Q: The target is an N-acetyltransferase family protein from bacteria, with this sequence: MTVRDAVEADAQAIARIHNQGIEERTATFETEPRTAGDISALLGDRRGRYPMVVAEQGGKVIAWAGISPYRARRCYEGVAEVSVYTDRSHRRSGAGRAVIEELLRQSEARGFWKLVSRMFPENDPSRALCRSLGFREVGIYRRHARLDGAWKDCIIVEKLLGKAAVP

The starting design is a 70-residue minibinder: GFRLPPDMDNEEEVTRLLARAFRRAAGGGPVSEAVVRRVSAEFRPVARRNGFAPEVIEIFIRRATHLARR

Folding the sequences together gives this model.
Amino acid sequence: MTVRDAVEADAQAIARIHNQGIEERTATFETEPRTAGDISALLGDRRGRYPMVVAEQGGKVIAWAGISPYRARRCYEGVAEVSVYTDRSHRRSGAGRAVIEELLRQSEARGFWKLVSRMFPENDPSRALCRSLGFREVGIYRRHARLDGAWKDCIIVEKLLGKAAVP
Amino acid sequence: GFRLPPDMDNEEEVTRLLARAFRRAAGGGPVSEAVVRRVSAEFRPVARRNGFAPEVIEIFIRRATHLARR
């Protein structure tokens, strides 16, 4: 298994894996599938500043991770939101951990001082993975959004990087 | 000119608002490079005045352009 930067040729595979999370209603508030074109646009928009990485096994992309701006104001410029998606057939392969580990290294190298993420409280595997990687569960927003007509709680996690991690 | 709510700085909200501005400026036609350039030139100073980081402004413009052309 190899972890590398995402390239435009990965767009179809990234969209496929992302859409599994949409379909399962376990990973995102999105309800509409992303196209390869949507992913290509993201890859082109974010090259160099907001890394995207993939895990590849046997010539096949099996996981992806990326960061995006947390909020637009300059006071948040060192804070990014992280997303991780693993192909449903490879969720016990270590690919999700591998892409987050690489993303953490690249984010710190680019001067980010904090990563944040949001997840559903019932997503025990993602919560356990985040804890094992040093993310802190900040708290739960109750009834934070609606998905398919039902209220959803949201856990916020964070990890400090670089100098911000030092007391 | 372009109007941005003073506390709006979330990517989805800002890019949706900007994509609507691109489509309006296109007047039912294609969202051309000229349309994008003109509306973006109005957006940038408003975004800067509202405290947006420069590199994030450009990410939002590219994202909104994609959305407007879908």

How does it sit on the target?

A: Its loops meet a basic target loop, Arg71 to Arg74. Binder Asp9 forms salt bridges there, Phe52 rests against target Ala72, and backbone hydrogen bonds tie the chains together. The binder's third helix lays Val56, Ile59 and Phe60 across target Pro69, Tyr50 and Ala72, while binder Arg62, His66 and Arg70 meet an acidic target helix carrying Asp38 and Asp45. All structures and outcomes here are computed predictions about the interface, not measurements.

Q: Binder Gly51 makes a backbone hydrogen bond with target Arg74. Would you expect G51D to loosen the hold?

A: No, it is predicted to tighten it. Asp51 keeps that bond and adds a salt bridge to Arg74, which probably explains the gain. This mutant becomes the working design, the reference for each edit until something improves on it.

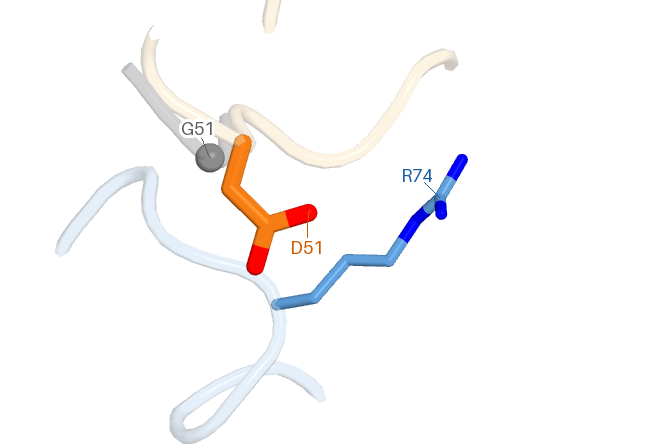
G51D is shown beside target Arg74, with the old residue gray, the new one orange and the target blue. Each close-up shows one of several predicted models, with close polar atoms joined by dashes; the text follows the consensus of the predictions, so the two can differ.

Q: Binder Arg63, in the third helix, only grazes target Leu42 and Asp45. Does R63E push affinity up or down?

A: Far down, by prediction, so Arg63 stays. No reliable bound arrangement emerges. A negative charge this close to target Asp45 is plausibly repelled.

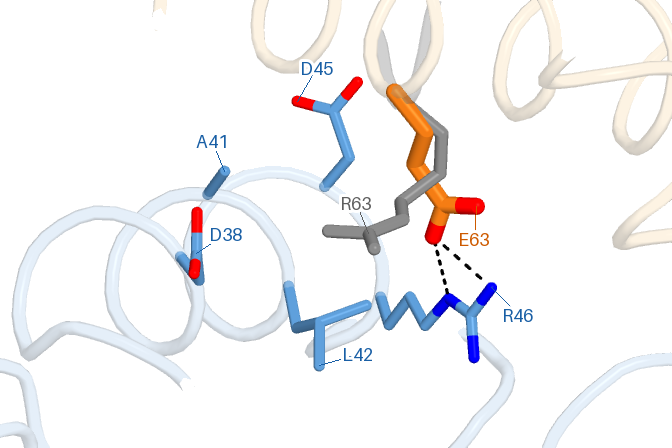
R63E is shown with target Leu42, Asp45 and their neighbours.

Q: Binder Phe52 rests on target Ala72, while binder His66 touches target Ala41 and hydrogen-bonds to Asp38. Would F52K with H66Y compromise the hold?

A: Yes, severely in the prediction, and neither is kept. The binder cannot be placed with confidence. Lysine may lose the ring's packing and tyrosine may be too large for the histidine's site, but their effects cannot be separated.

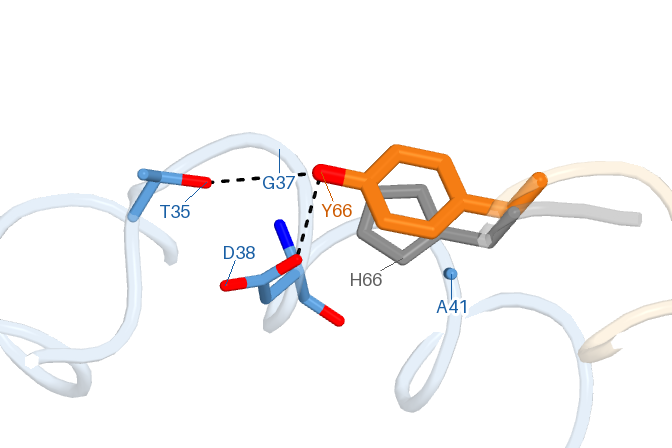
H66Y is shown with target Thr35, Gly37, Asp38 and Ala41.

Q: Binder Phe60 also leans on target Ala72, from the third helix. How would F60I change engagement?

A: It greatly weakens predicted engagement, so the working design is unchanged. The mutant has no dependable docked position, and the one contact at stake does not explain so large a loss.

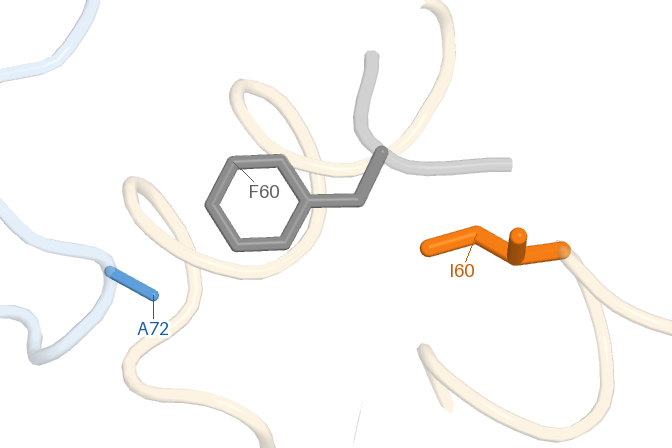
F60I is shown near target Ala72, with the mutant laid onto the earlier design's pose.

Q: Binder Pro54 brushes target Arg74, close to where binder Phe52 meets target Ala72. Should F52W with P54D loosen the hold?

A: Yes, the modelled hold loosens, and both are dropped. Trp52 still meets Ala72 and gains a backbone hydrogen bond to Arg74, while Asp54 makes no lasting contact. The third helix gains contacts, but binder Asp9 loses its packing on target Arg71 and Ala72 and its backbone bond to Ala72. The pair may unseat that loop.

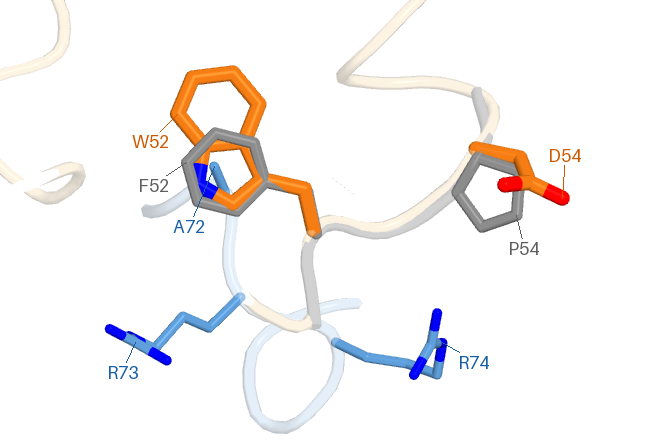
F52W and P54D are shown with target Ala72, Arg73 and Arg74.

Q: Binder Asp7, in a loop, lightly touches target Arg71 and Arg73. What is your opinion of D7G: affinity up or down?

A: Up, as computed, and the edit joins the working design. Gly7 only skims Arg71, and binder Asn50 loses a backbone hydrogen bond to Arg73, so contacts do not explain the gain. Glycine's backbone freedom may let the loop settle more comfortably.

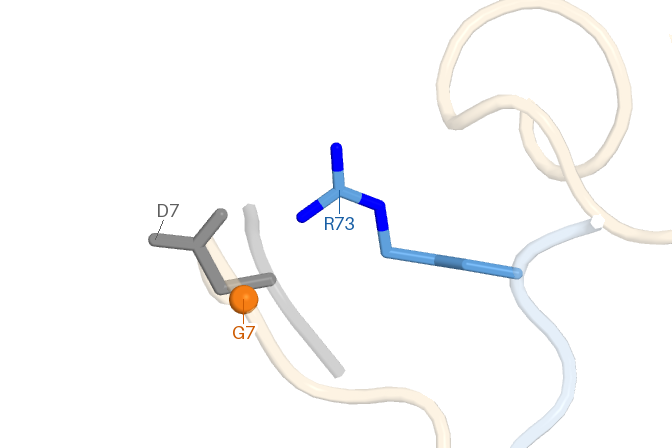
D7G is shown beside target Arg73.

Q: Given how lightly binder Arg63 touches target Leu42 and Asp45, would R63N compromise the hold?

A: Yes, it is expected to, and Arg63 remains. Asn63 finds no stable partner. With a neutral residue costly and a negative one very costly, positive charge seems useful beside this acidic helix even without close contact.

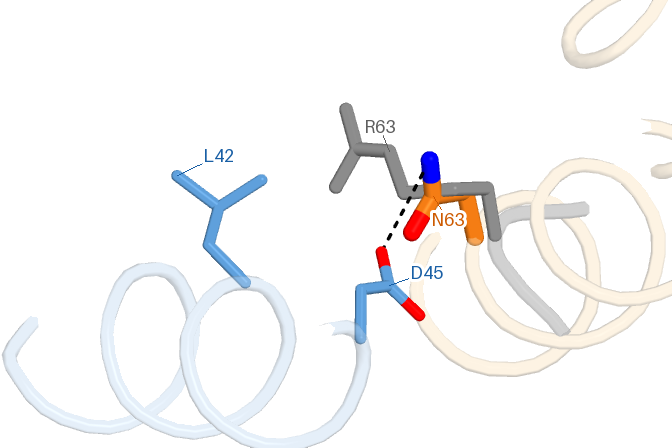
R63N is shown with target Leu42 and Asp45.

Q: In the current model, binder Asp51 holds target Arg74 through the backbone alone. How would D51Y alter engagement?

A: Predicted engagement falls sharply, so Asp51 stays. The backbone bond survives and binder Ala53 gains packing against Arg74, but binder Glu55 now lies near the like-charged target Glu77. That repulsion, and losing an acid beside the basic loop, may both contribute.

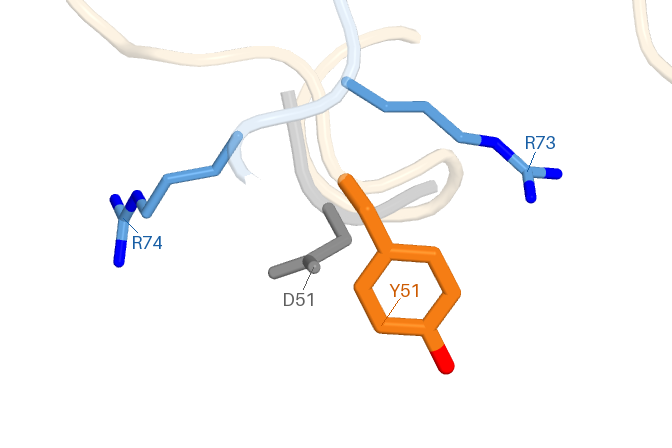
D51Y is shown with target Arg73 and Arg74.

Q: Binder Asp9 lies along target Arg71, Ala72 and Arg73, with a salt bridge to the first and hydrogen bonds to the backbone of the others. Binder Phe52 covers the same alanine. Would you expect D9A with F52I to loosen the hold?

A: Yes, the predicted loss is large, and neither is carried forward. No convincing complex forms. Alanine cannot supply aspartate's polar side-chain contacts, though the missing aromatic ring could matter too.

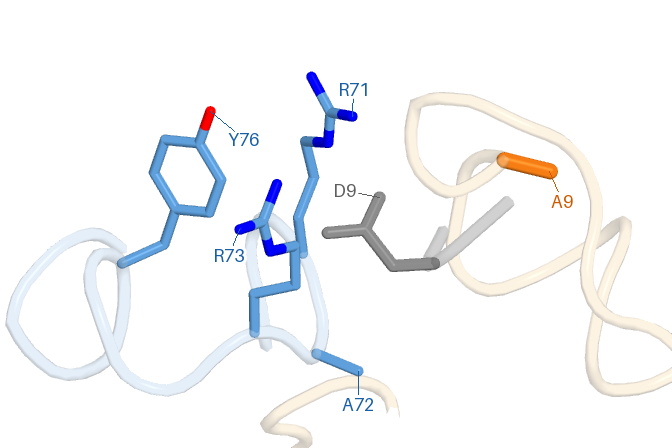
D9A is shown with target Arg71, Ala72, Arg73 and Tyr76, with the mutant laid onto the earlier design's pose.

Q: Does F52L alone, replacing the binder's ring against target Ala72, move affinity up or down?

A: Predicted affinity drops a long way, so Phe52 is retained. Leu52 touches both target Ala72 and Arg73, so no lost partner accounts for it. The flat ring may fit or support this binder loop better than a branched chain.

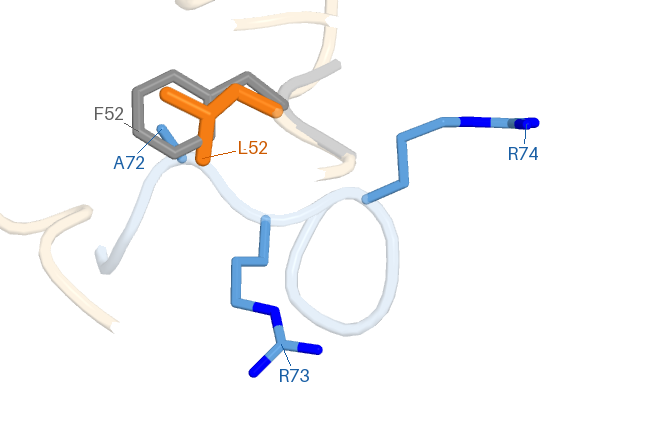
F52L is shown with target Ala72, Arg73 and Arg74.

Q: Would D9H, at the binder aspartate bonded to target Arg71, Ala72 and Arg73, compromise the hold?

A: Yes, badly, according to the prediction, and Asp9 stays. The mutant's placement is uncertain. Histidine is bulkier and lacks the negative charge, which probably suits these arginines poorly.

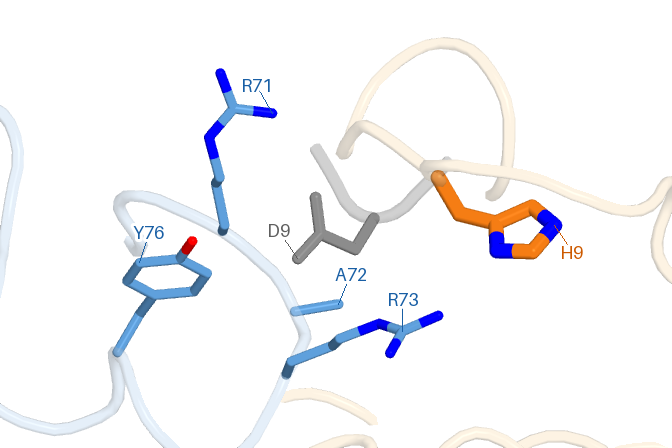
D9H is shown with target Arg71, Ala72, Arg73 and Tyr76.

Q: Binder Pro30 sits in a loop with no lasting target contact. How would P30G change engagement?

A: Computed engagement is about the same, and the edit is not adopted. Gly30 makes no steady contact either, as fits a position away from the interface.

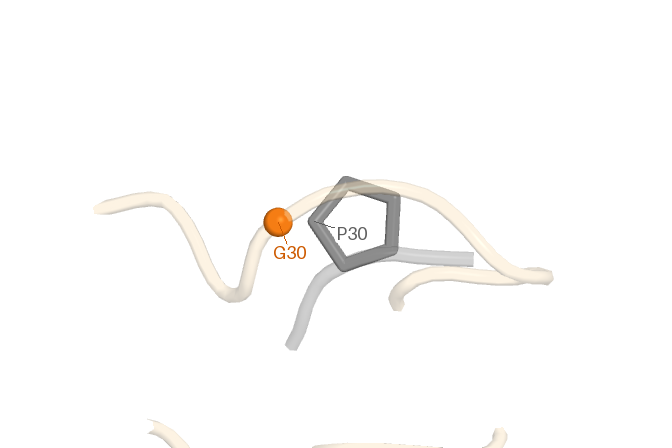
P30G is shown with no target residue close enough to draw.

Q: Binder Glu11, in the first helix, skims target Ser68 and Pro69. Binder Glu55, in the third, now just brushes target Arg49 and Tyr50. Would E11V with E55D loosen the hold?

A: No, the modelled hold tightens, and both enter the working design. Val11 nestles against target Pro69 and Arg71, and Asp55 forms a salt bridge with Arg49. Binder Ile59 and Arg62 gain packing on target Pro69 and Gly44 respectively, though binder Asp9 loses its hydrogen bond to target Arg73. Either the nonpolar contact or the better-placed acid could be responsible, or both.

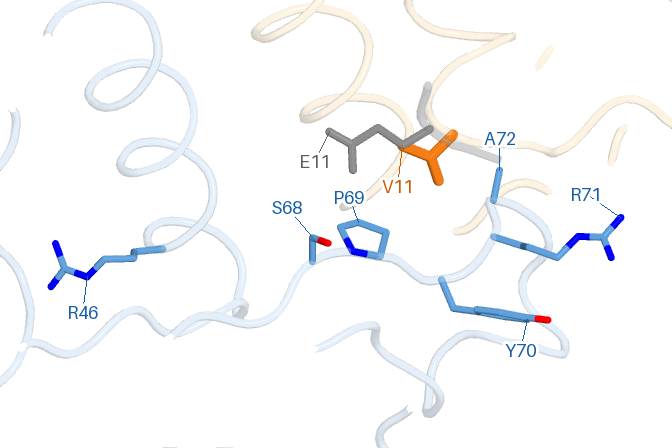
E11V is shown with target Ser68, Pro69, Arg71 and their neighbours.

Q: Binder Asp51 now shows both a salt bridge and a backbone bond to target Arg74. Does reverting it with D51G send affinity up or down?

A: Down, in the prediction, so Asp51 is kept. Gly51 retains the backbone bond and binder Ala53 gains contact with Arg74, but the salt bridge goes. Although that bridge appears in only some models, the charge seems to help.

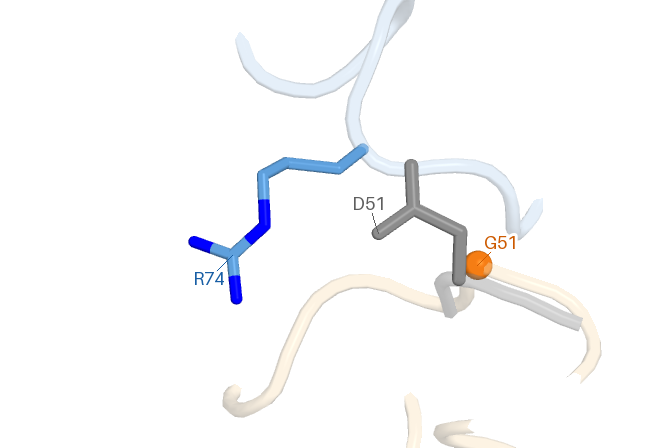
D51G is shown beside target Arg74.

Q: Binder Ile59 lies against target Asp45, Tyr50 and Pro69. Is I59T likely to compromise the hold?

A: Yes, a weaker hold is predicted, and Ile59 stays. Thr59 loses Tyr50 and scarcely reaches the other two. It is probably too small and polar to fill this patch.

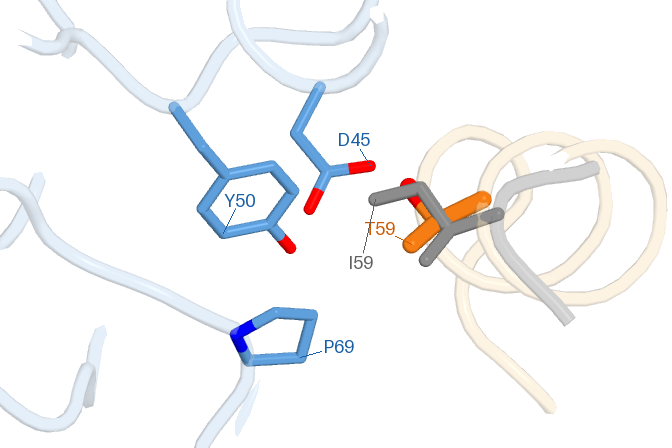
I59T is shown with target Asp45, Tyr50 and Pro69.

Q: Binder Phe60 still leans on target Ala72. How would F60I change engagement in the present working design?

A: Here it strengthens predicted engagement, and it is kept. Ile60 only grazes Ala72. Binder Val11 shifts its packing from target Pro69 to Ala72, while binder Asp9 stops packing on that alanine. The same edit is very costly before D7G, E11V and E55D are present. Perhaps Val11 now covers for the ring, but no mutant isolates that.

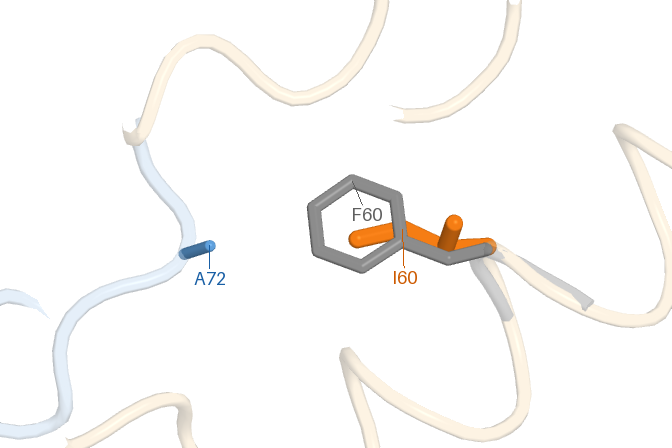
F60I is shown beside target Ala72.

Q: Binder Asn50, in the second helix, has a glancing contact with target Arg73. Would you expect N50T to loosen the hold?

A: No, the predicted hold is essentially unchanged, and Asn50 stays. Thr50 touches Arg73 just as lightly, suggesting neither side chain contributes much.

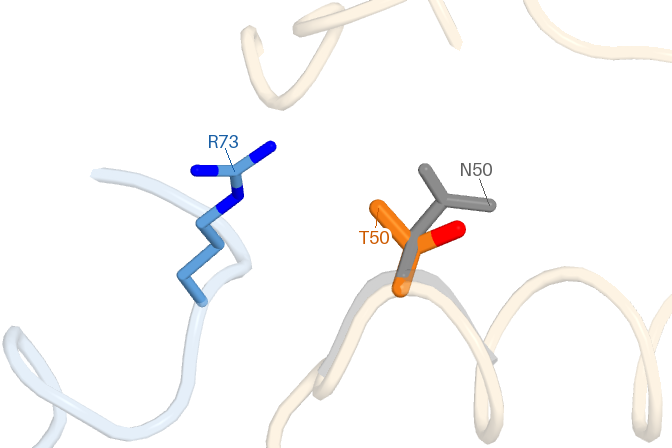
N50T is shown beside target Arg73.

Q: Which design comes out best overall?

A: The working design with D7G, E11V, G51D, E55D and F60I, which is predicted to bind far better than the start and has a confidently modelled interface: GFRLPPGMDNVEEVTRLLARAFRRAAGGGPVSEAVVRRVSAEFRPVARRNDFAPDVIEIIIRRATHLARR

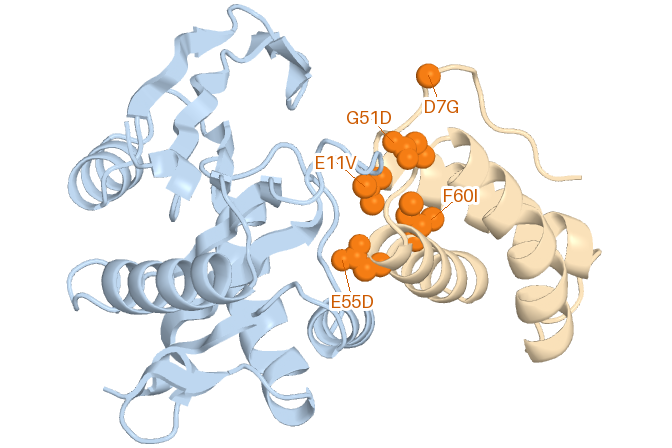
The whole final complex is shown with the target pale blue, the binder pale orange and side chains that differ from the start as orange spheres.

Q: What does this target want from a binder?

A: The predictions favor small acids facing its arginines: binder Asp9 at target Arg71 and binder Asp51 at target Arg74, backed by hydrogen bonds to that loop's backbone. Binder Asp55, at target Arg49, is favored together with Val11, and glycine is preferred to aspartate at binder position 7.

Around target Tyr50, Pro69 and Ala72, they favor nonpolar packing from binder Val11, Phe52, Val56 and Ile59, with Ile60 helpful only in the later sequence context. Along the target's acidic helix, the best model keeps binder Arg62 and Arg63 at target Asp45, and binder His66 and Arg70 at target Asp38.

On the binder, the predictions argue against removing the charge at 9 or 51, replacing Phe52, putting a small polar residue at 59, or making 63 neutral or, above all, acidic.